The target is an antitoxin of the HicB family, from a type II toxin-antitoxin system of Hyphomicrobiales bacteria.

Target sequence: MRHFLAILEDAGPNHAVGVWFPDVPGCFSAGDTFDEALVNAREALASHLALLRSEGAALPSPRTIEELKRDSEVAGELKDYIVAAVDYDEAAISEAAE

The site spanned strands bearing Trp20 and Phe28 to Gly31, the adjoining loops, and a helical stretch from Glu36 to Glu55, with Glu73 and Glu77 at another edge. The binder was an antibody Fv, numbered sequentially along each chain. Its residues are labelled VH or VL, and unlabelled residues belong to the target.

Starting design: VH: QVQLQESGPGLVKPSETLSLTCTVSGGVLQHILLYWGWIRQPPGKGLEWIGSIGHGGTTNYNPSLKSRVTISVDTSKNQFSLKMNSMTAADTAVYYCARELFQPVGKKRPIVAAWLDYWGQGTLVTVSS VL: QSALTQPPSVSGAPGQRVAISCTGSSANIGGGHFVHWYQQLPRTAPKLLIYGNRFRSSGVPDRFSGSQSGTSASLVITGLQPEDEADYFCQSYDDSDDMLVFGTGTKVTVL

The two are predicted to dock like this:
Amino acid sequence: MRHFLAILEDAGPNHAVGVWFPDVPGCFSAGDTFDEALVNAREALASHLALLRSEGAALPSPRTIEELKRDSEVAGELKDYIVAAVDYDEAAISEAAE
Amino acid sequence: QVQLQESGPGLVKPSETLSLTCTVSGGVLQHILLYWGWIRQPPGKGLEWIGSIGHGGTTNYNPSLKSRVTISVDTSKNQFSLKMNSMTAADTAVYYCARELFQPVGKKRPIVAAWLDYWGQGTLVTVSS
Amino acid sequence: QSALTQPPSVSGAPGQRVAISCTGSSANIGGGHFVHWYQQLPRTAPKLLIYGNRFRSSGVPDRFSGSQSGTSASLVITGLQPEDEADYFCQSYDDSDDMLVFGTGTKVTVL
Repeated sequence: MRHFLAILEDAGPNHAVGVWFPDVPGCFSAGDTFDEALVNAREALASHLALLRSEGAALPSPRTIEELKRDSEVAGELKDYIVAAVDYDEAAISEAAE
Repeated sequence: QVQLQESGPGLVKPSETLSLTCTVSGGVLQHILLYWGWIRQPPGKGLEWIGSIGHGGTTNYNPSLKSRVTISVDTSKNQFSLKMNSMTAADTAVYYCARELFQPVGKKRPIVAAWLDYWGQGTLVTVSS
Repeated sequence: QSALTQPPSVSGAPGQRVAISCTGSSANIGGGHFVHWYQQLPRTAPKLLIYGNRFRSSGVPDRFSGSQSGTSASLVITGLQPEDEADYFCQSYDDSDDMLVFGTGTKVTVL
């Protein structure tokens, strides 16, 4: 099972927990709690990767946390927010794109 | 790469119906994240969202236009279409088709990320006698 | 119909910084709905520039940046270039009307 690292933002008590993926541009998710946000992020990730595959685009390669720390656009987010690994099923993505 | 191309008449008489088609190439038409939208821009003016059609045929329309707009999809031709009844001179504009990514996030007070990542080149529709 | 408010024009010399405001209401930007930005060069279709408040679309230089706070958003162009002369539109979702809403548009002039 492969995964992408996600960034989770707690925007305060009256806002959802926000989720985005440094390595999957345009893939957003949220939840009313961190657990809900992670469940929703798995579905959002799978849907977004399936869309990219259906367009004939190369799927992005997930980076490790060490690699993300070397990216100046991401490094600050790794310090300021919660990081989680979100799994996806590569076989299911390929089947859906057909 | 996804590409969109509008087609249809450039001249419509007052009170008649505008019919435009958008052909999509380089991608799928049906996906849970995708809506297919129409936007217009009167000459020298701003952008106005007309409406969109999504997975499973769900339609959303600008409330100010809803009574005279129909958006439909033909998956066999990889096309979606706009019909707008009762055209007037005020409807003269460049009409664009576009792909709309729609991500409602959260359940209790959903936050929406919805944007237009691919646009057609636009087609001028003039309403004149 | 609701529109997001932008200044009609801003200008700057090459190399300078310009900022474009985009002001909405509690039904759109103030409700937390994301803001996106489009660049429209003369006689062309709009092109996605910024999505999700601050993320650059593919191929957009890092001199373009976006931000959101409260009921407003901002697009900043640093190192202004002659090719940046264009119209810029913000866009969000309005949950009172269940529609996409665009800003009134800002013409950027490079002096």

All structures and binding outcomes described here were computed rather than measured. Each design was built from and compared with the reference, meaning the best design up to that point.

## Design 1: VL Arg54His

VL Arg54His, in CDR-L2, was predicted to diminish binding. The arginine had formed a salt bridge with Glu77, which the histidine hardly reached. Histidine is shorter and mostly uncharged at neutral pH, so it was probably a poor partner for this carboxylate. The starting design remained the reference.

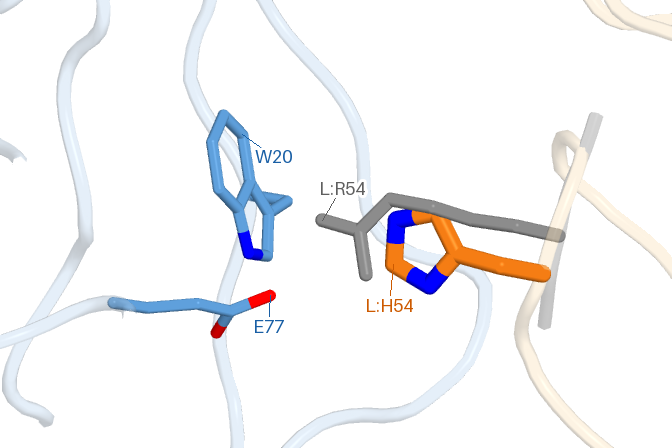
VL Arg54His near Trp20 and Glu77, with the old side chain in gray, the new one in orange and target residues in blue. Here and below, any dashes link polar atoms that lie close in one sampled model; only those that persist from model to model count as bonds in the text.

## Design 2: VH Gln103Val

Computed binding went down with VH Gln103Val, in CDR-H3. The glutamine had hydrogen-bonded to the backbone of Gly26 and Phe28 while resting against Phe28. Valine kept the packing, but its side chain cannot form hydrogen bonds, which likely explains the decline. The edit was dropped.

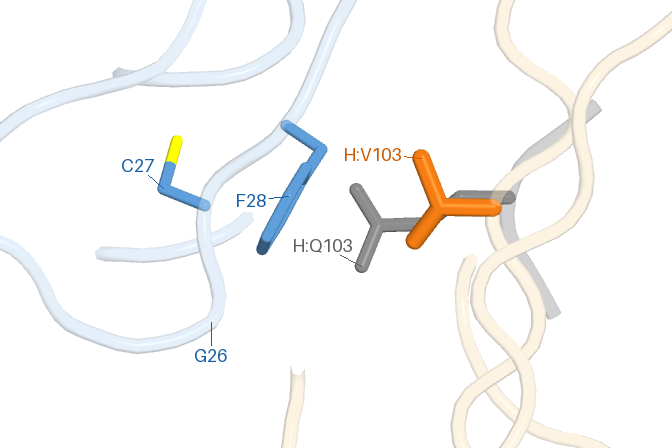
VH Gln103Val beside Gly26, Cys27 and Phe28.

## Design 3: VL Tyr51Arg

The framework edit VL Tyr51Arg was predicted to be harmful. Tyrosine had lain against Pro25, Gly26 and Phe28 and hydrogen-bonded to the Gly26 backbone. Arginine still touched Pro25 and Phe28 and bonded to the Pro25 backbone, but lost Gly26. A flat ring seemed to fit this surface better than a flexible, charged chain, and the tyrosine stayed.

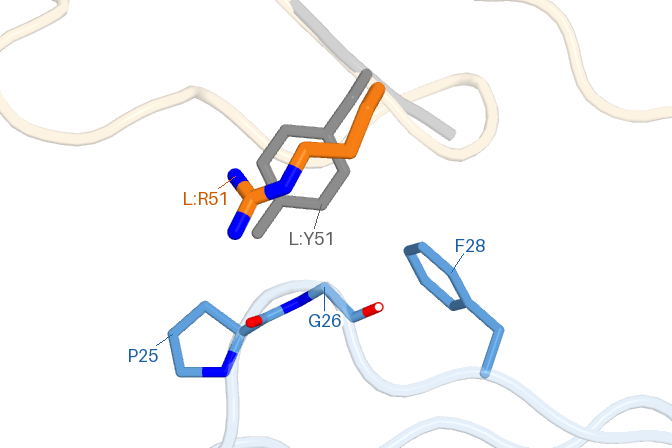
VL Tyr51Arg with Pro25, Gly26 and Phe28.

## Design 4: VH Gly106Asn

VH Gly106Asn, in CDR-H3, was predicted to boost binding. Glycine had only grazed Ala30, whereas asparagine hydrogen-bonded to Asp32. Its neighbours also engaged: VH Val105 formed a backbone-to-backbone hydrogen bond with Ala30, and VH Lys108 gained packing and a salt bridge with Glu36. Replacing a flexible glycine may have settled the loop against the target. This design became the reference.

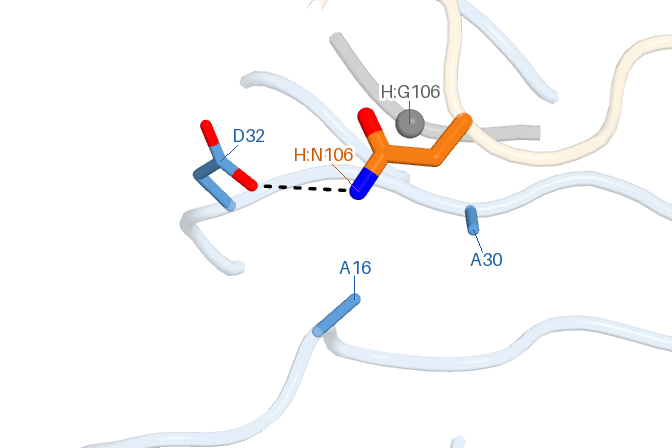
VH Gly106Asn near Ala16, Ala30 and Asp32.

## Design 5: VL Phe55Thr

For VL Phe55Thr, in CDR-L2, the predicted effect was strongly negative. Phenylalanine had packed against the aromatic residues Trp20 and Phe28, while the small, polar threonine merely brushed Pro25 and Phe28. The VH Asn106 bond to Asp32 and the VH Lys108 contacts with Glu36 also disappeared. Losing the ring probably hollowed out an aromatic cluster, and the edit was discarded.

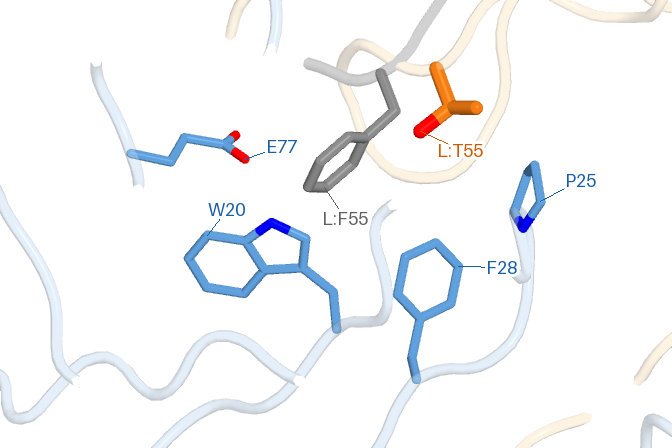
VL Phe55Thr among Trp20, Pro25, Phe28 and Glu77.

## Design 6: VH Ile32Ser

VH Ile32Ser, in CDR-H1, was predicted to be harmless, though no improvement. Both side chains made only glancing contact with Ser47, so the position apparently contributed little directly. Contacts elsewhere shifted in both directions, including a lost salt bridge between VL Arg56 and Glu73. The reference was unchanged.

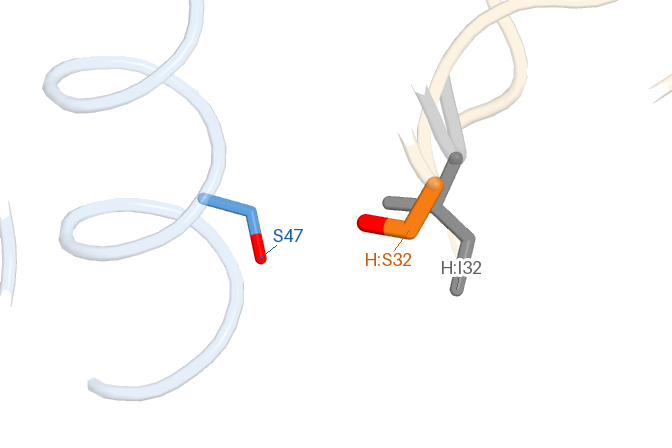
VH Ile32Ser next to Ser47.

## Design 7: VH Asn106Asp

Computed binding stayed about level with VH Asn106Asp, in CDR-H3. Aspartate gave up the hydrogen bond to Asp32 and sat near that residue's like charge, but it packed against Ala30. This tolerance suggests that the earlier gain owed more to replacing glycine than to that particular bond. Asparagine was retained.

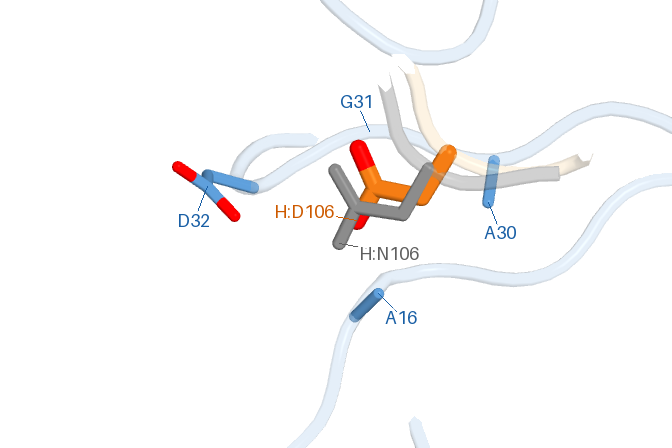
VH Asn106Asp with Ala16, Ala30, Gly31 and Asp32.

## Design 8: VL Phe34Asp

VL Phe34Asp, in CDR-L1, was predicted to diminish binding sharply. The phenylalanine had rested on Phe28, which the aspartate scarcely touched, and VH Lys108 also let go of Glu36. A short, charged side chain offers little to an aromatic ring and is costly to shield from water, a plausible reason for the drop. The edit was rejected.

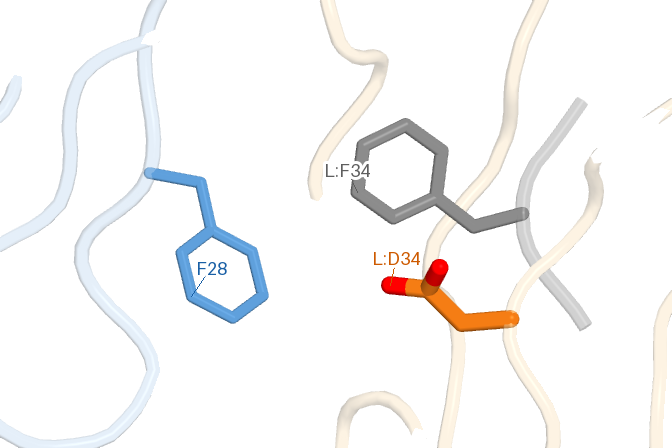
VL Phe34Asp beside Phe28.

## Design 9: VH Leu33Phe

The predicted effect of VH Leu33Phe, in CDR-H1, was negative. Leucine had packed against both Ser47 and His48 on the target helix, but phenylalanine kept only Ser47. The VH Lys108 salt bridge to Glu36 was lost too. The larger, rigid ring probably fitted the helix less closely, and leucine stayed.

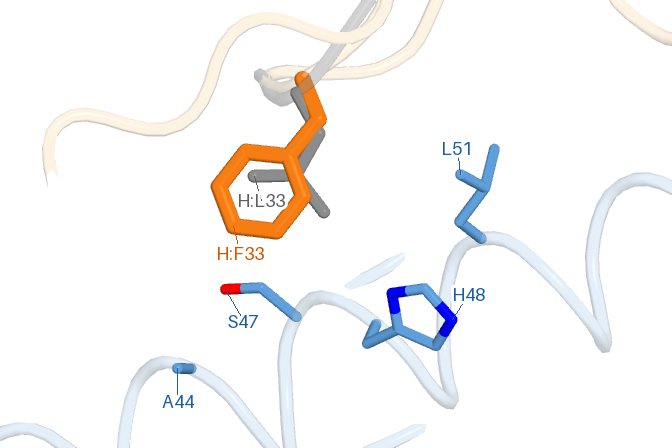
VH Leu33Phe facing Ala44, Ser47, His48 and Leu51.

## Design 10: VH Lys108Ser

With VH Lys108Ser, in CDR-H3, computed binding fell. Lysine had packed against Glu36 and formed a salt bridge with it, while serine managed only a hydrogen bond. A long, positively charged side chain appeared to suit this acidic patch better, so the lysine was kept.

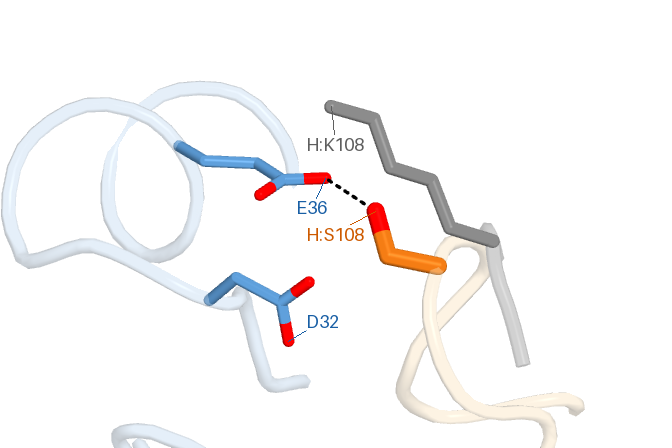
VH Lys108Ser near Asp32 and Glu36.

## Design 11: VH Gln103Thr

VH Gln103Thr, in CDR-H3, was predicted to be harmful. In this reference, glutamine bonded to the backbone of Gly26 and Phe28 and leaned on His48. Threonine only skimmed Phe28 and Ser29, and the VH Lys108 contacts with Glu36 vanished, although VL Arg54 gained a salt bridge with Glu9. Taken with the valine result, this suggests that the position needed reach as well as polarity. Glutamine remained.

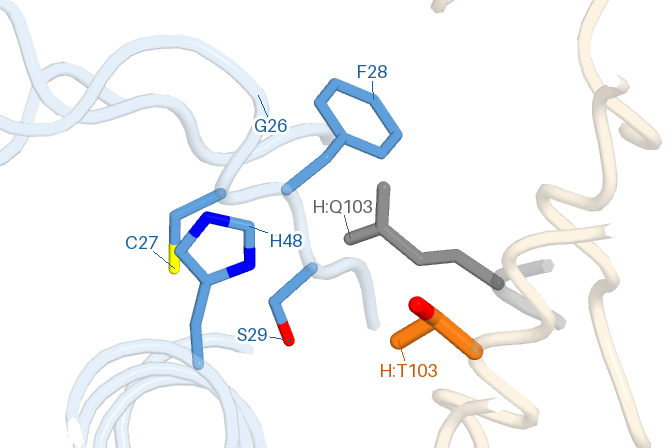
VH Gln103Thr with Gly26, Cys27, Phe28, Ser29 and His48.

## Design 12: VH Asp117Gln

Computed binding went up with VH Asp117Gln, at the base of CDR-H3. Neither residue made lasting contact with the target, and elsewhere VH Val2 stopped packing against Glu55, so the contacts do not explain the gain. Removing a negative charge might help against an acidic target, but that is conjecture. This design became the reference.

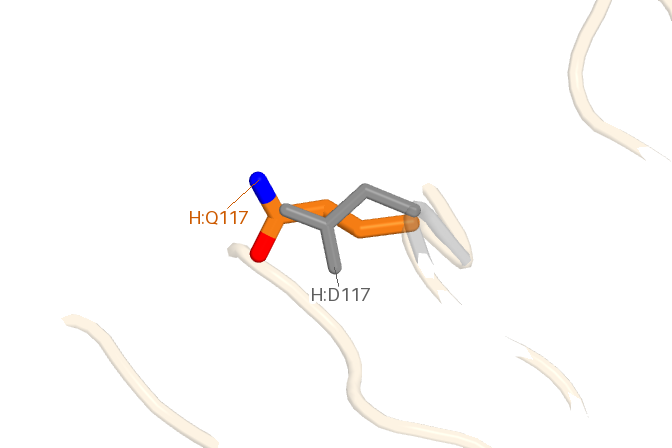
VH Asp117Gln, with no target residue close enough to be drawn.

## Design 13: VL Phe55Met

VL Phe55Met, in CDR-L2, was predicted to be very harmful. Methionine preserved the packing on Trp20 but lost Phe28, and VH Gln103 drew away from His48. With threonine and methionine both faring so poorly, greasiness alone seemed insufficient: a broad ring was probably needed to span Trp20 and Phe28. Phenylalanine was kept.

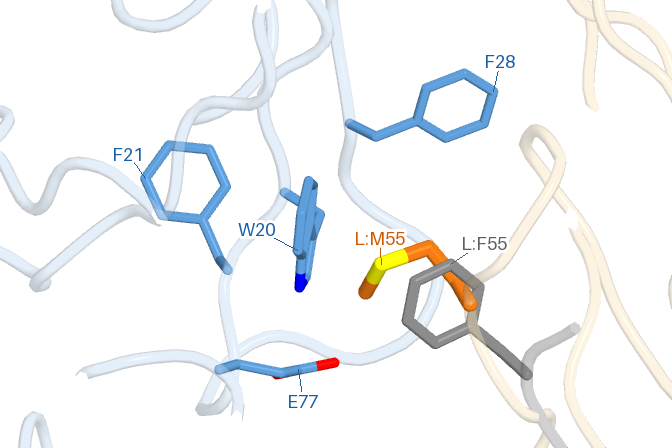
VL Phe55Met among Trp20, Phe21, Phe28 and Glu77.

## Design 14: VH Leu33Phe

VH Leu33Phe, now made in the reference carrying VH Gln117, sent computed binding steeply down. The ring again held Ser47 but lost the leucine's contact with His48, and this time VH Gln103 lost its packing on His48 as well. A decline in both backgrounds supported the inference that leucine's shape suited this helix. The edit was again dropped.

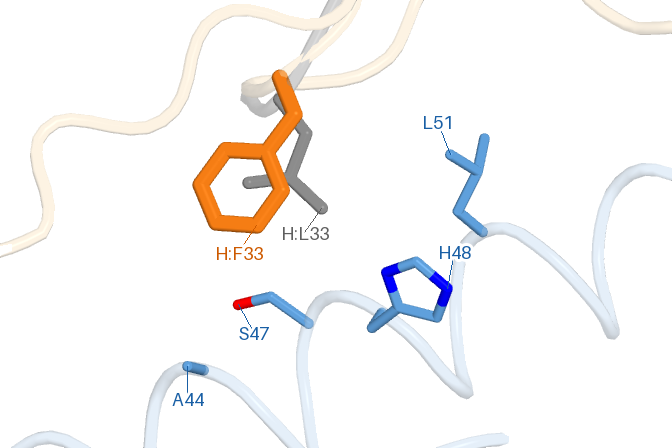
VH Leu33Phe alongside Ala44, Ser47, His48 and Leu51.

## Design 15: VH Val28Ser

The predicted effect of VH Val28Ser, in CDR-H1, was neutral. Valine had packed against Ser54, whereas serine had no persistent target contact. New packing appeared elsewhere, with VH Val2 on Glu55, VH His31 on Ser47 and VH Lys107 on Asn40. The valine contact was apparently minor or easily offset. The reference stood.

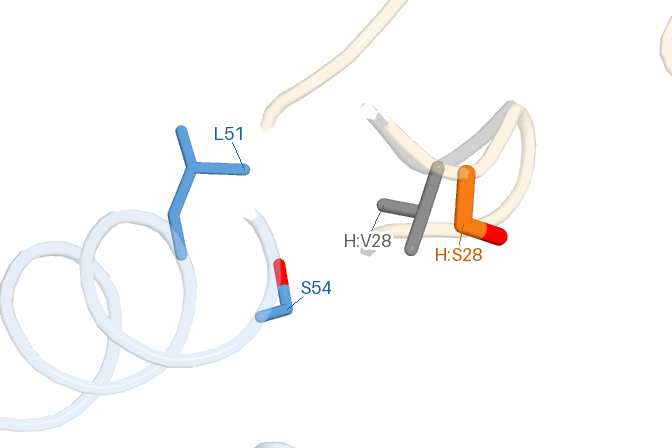
VH Val28Ser near Leu51 and Ser54.

## Design 16: VH Ala113Ile

VH Ala113Ile, in CDR-H3, was predicted to be helpful. Alanine had barely reached Phe28 in the reference, while isoleucine packed against it. The loop's other contacts shifted: VH Asn106 gained a backbone hydrogen bond to Asn40 and VH Lys107 met Asp32, while VH Gln103 lost its bond to Gly26 and VH Val105 left Phe28. The larger hydrophobic side chain probably covered the target's ring more fully, and the edit was carried forward.

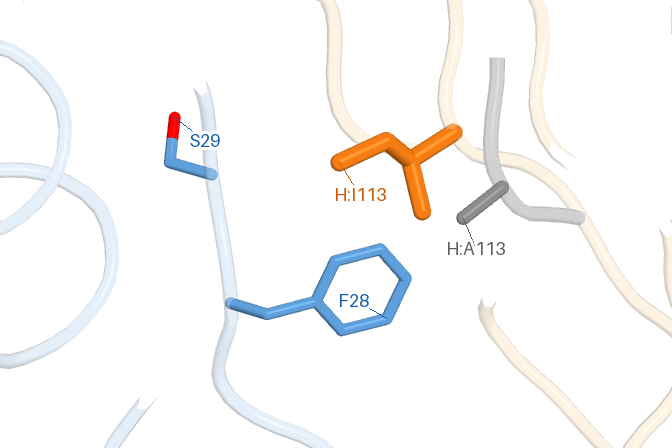
VH Ala113Ile beside Phe28 and Ser29.

## The final design

The best design overall carried VH Gly106Asn + Ala113Ile + Asp117Gln. It was predicted to bind far better than the starting design, and its interface was modelled with confidence.

Final design: VH: QVQLQESGPGLVKPSETLSLTCTVSGGVLQHILLYWGWIRQPPGKGLEWIGSIGHGGTTNYNPSLKSRVTISVDTSKNQFSLKMNSMTAADTAVYYCARELFQPVNKKRPIVIAWLQYWGQGTLVTVSS VL: QSALTQPPSVSGAPGQRVAISCTGSSANIGGGHFVHWYQQLPRTAPKLLIYGNRFRSSGVPDRFSGSQSGTSASLVITGLQPEDEADYFCQSYDDSDDMLVFGTGTKVTVL

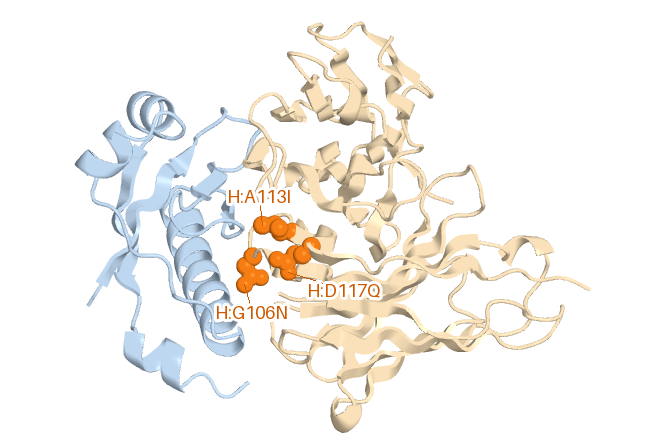
The whole final complex, with the target in pale blue, the binder in pale orange and side chains that differ from the start as orange spheres.

## What this target wants from a binder

The predictions favored a hydrophobic enclosure around Phe28. Aromatic rings at VL Phe34, VL Tyr51 and VL Phe55 each outperformed their replacements, with VL Phe55 also reaching Trp20. VH Ile113 added aliphatic bulk, and VH Trp115 packed there too, though it was never varied.

Nearby, they favored a long polar side chain at VH Gln103, which finally bonded to His48 and the Phe28 backbone, and leucine at VH 33 against Ser47 and His48. Asparagine at VH 106 was preferred to glycine, with aspartate doing about as well. Glutamine was preferred to aspartate at VH 117 for reasons that stayed unclear.

At the acidic edges, the predictions favored long basic side chains at VL Arg54, paired with Glu77, and at VH Lys108, although the latter's Glu36 salt bridge was absent from the final model. The unedited VH Arg99, VH Lys107 and VL Arg56 paired with Glu55, Asp32 and Glu73, respectively.

The changes to avoid, by these predictions, were removing rings around Phe28, putting a short branched residue at VH 103, enlarging VH Leu33 to phenylalanine, and trading VL Arg54 or VH Lys108 for shorter, neutral residues. VH 28 and VH 32 each tolerated serine and appeared to leave more freedom.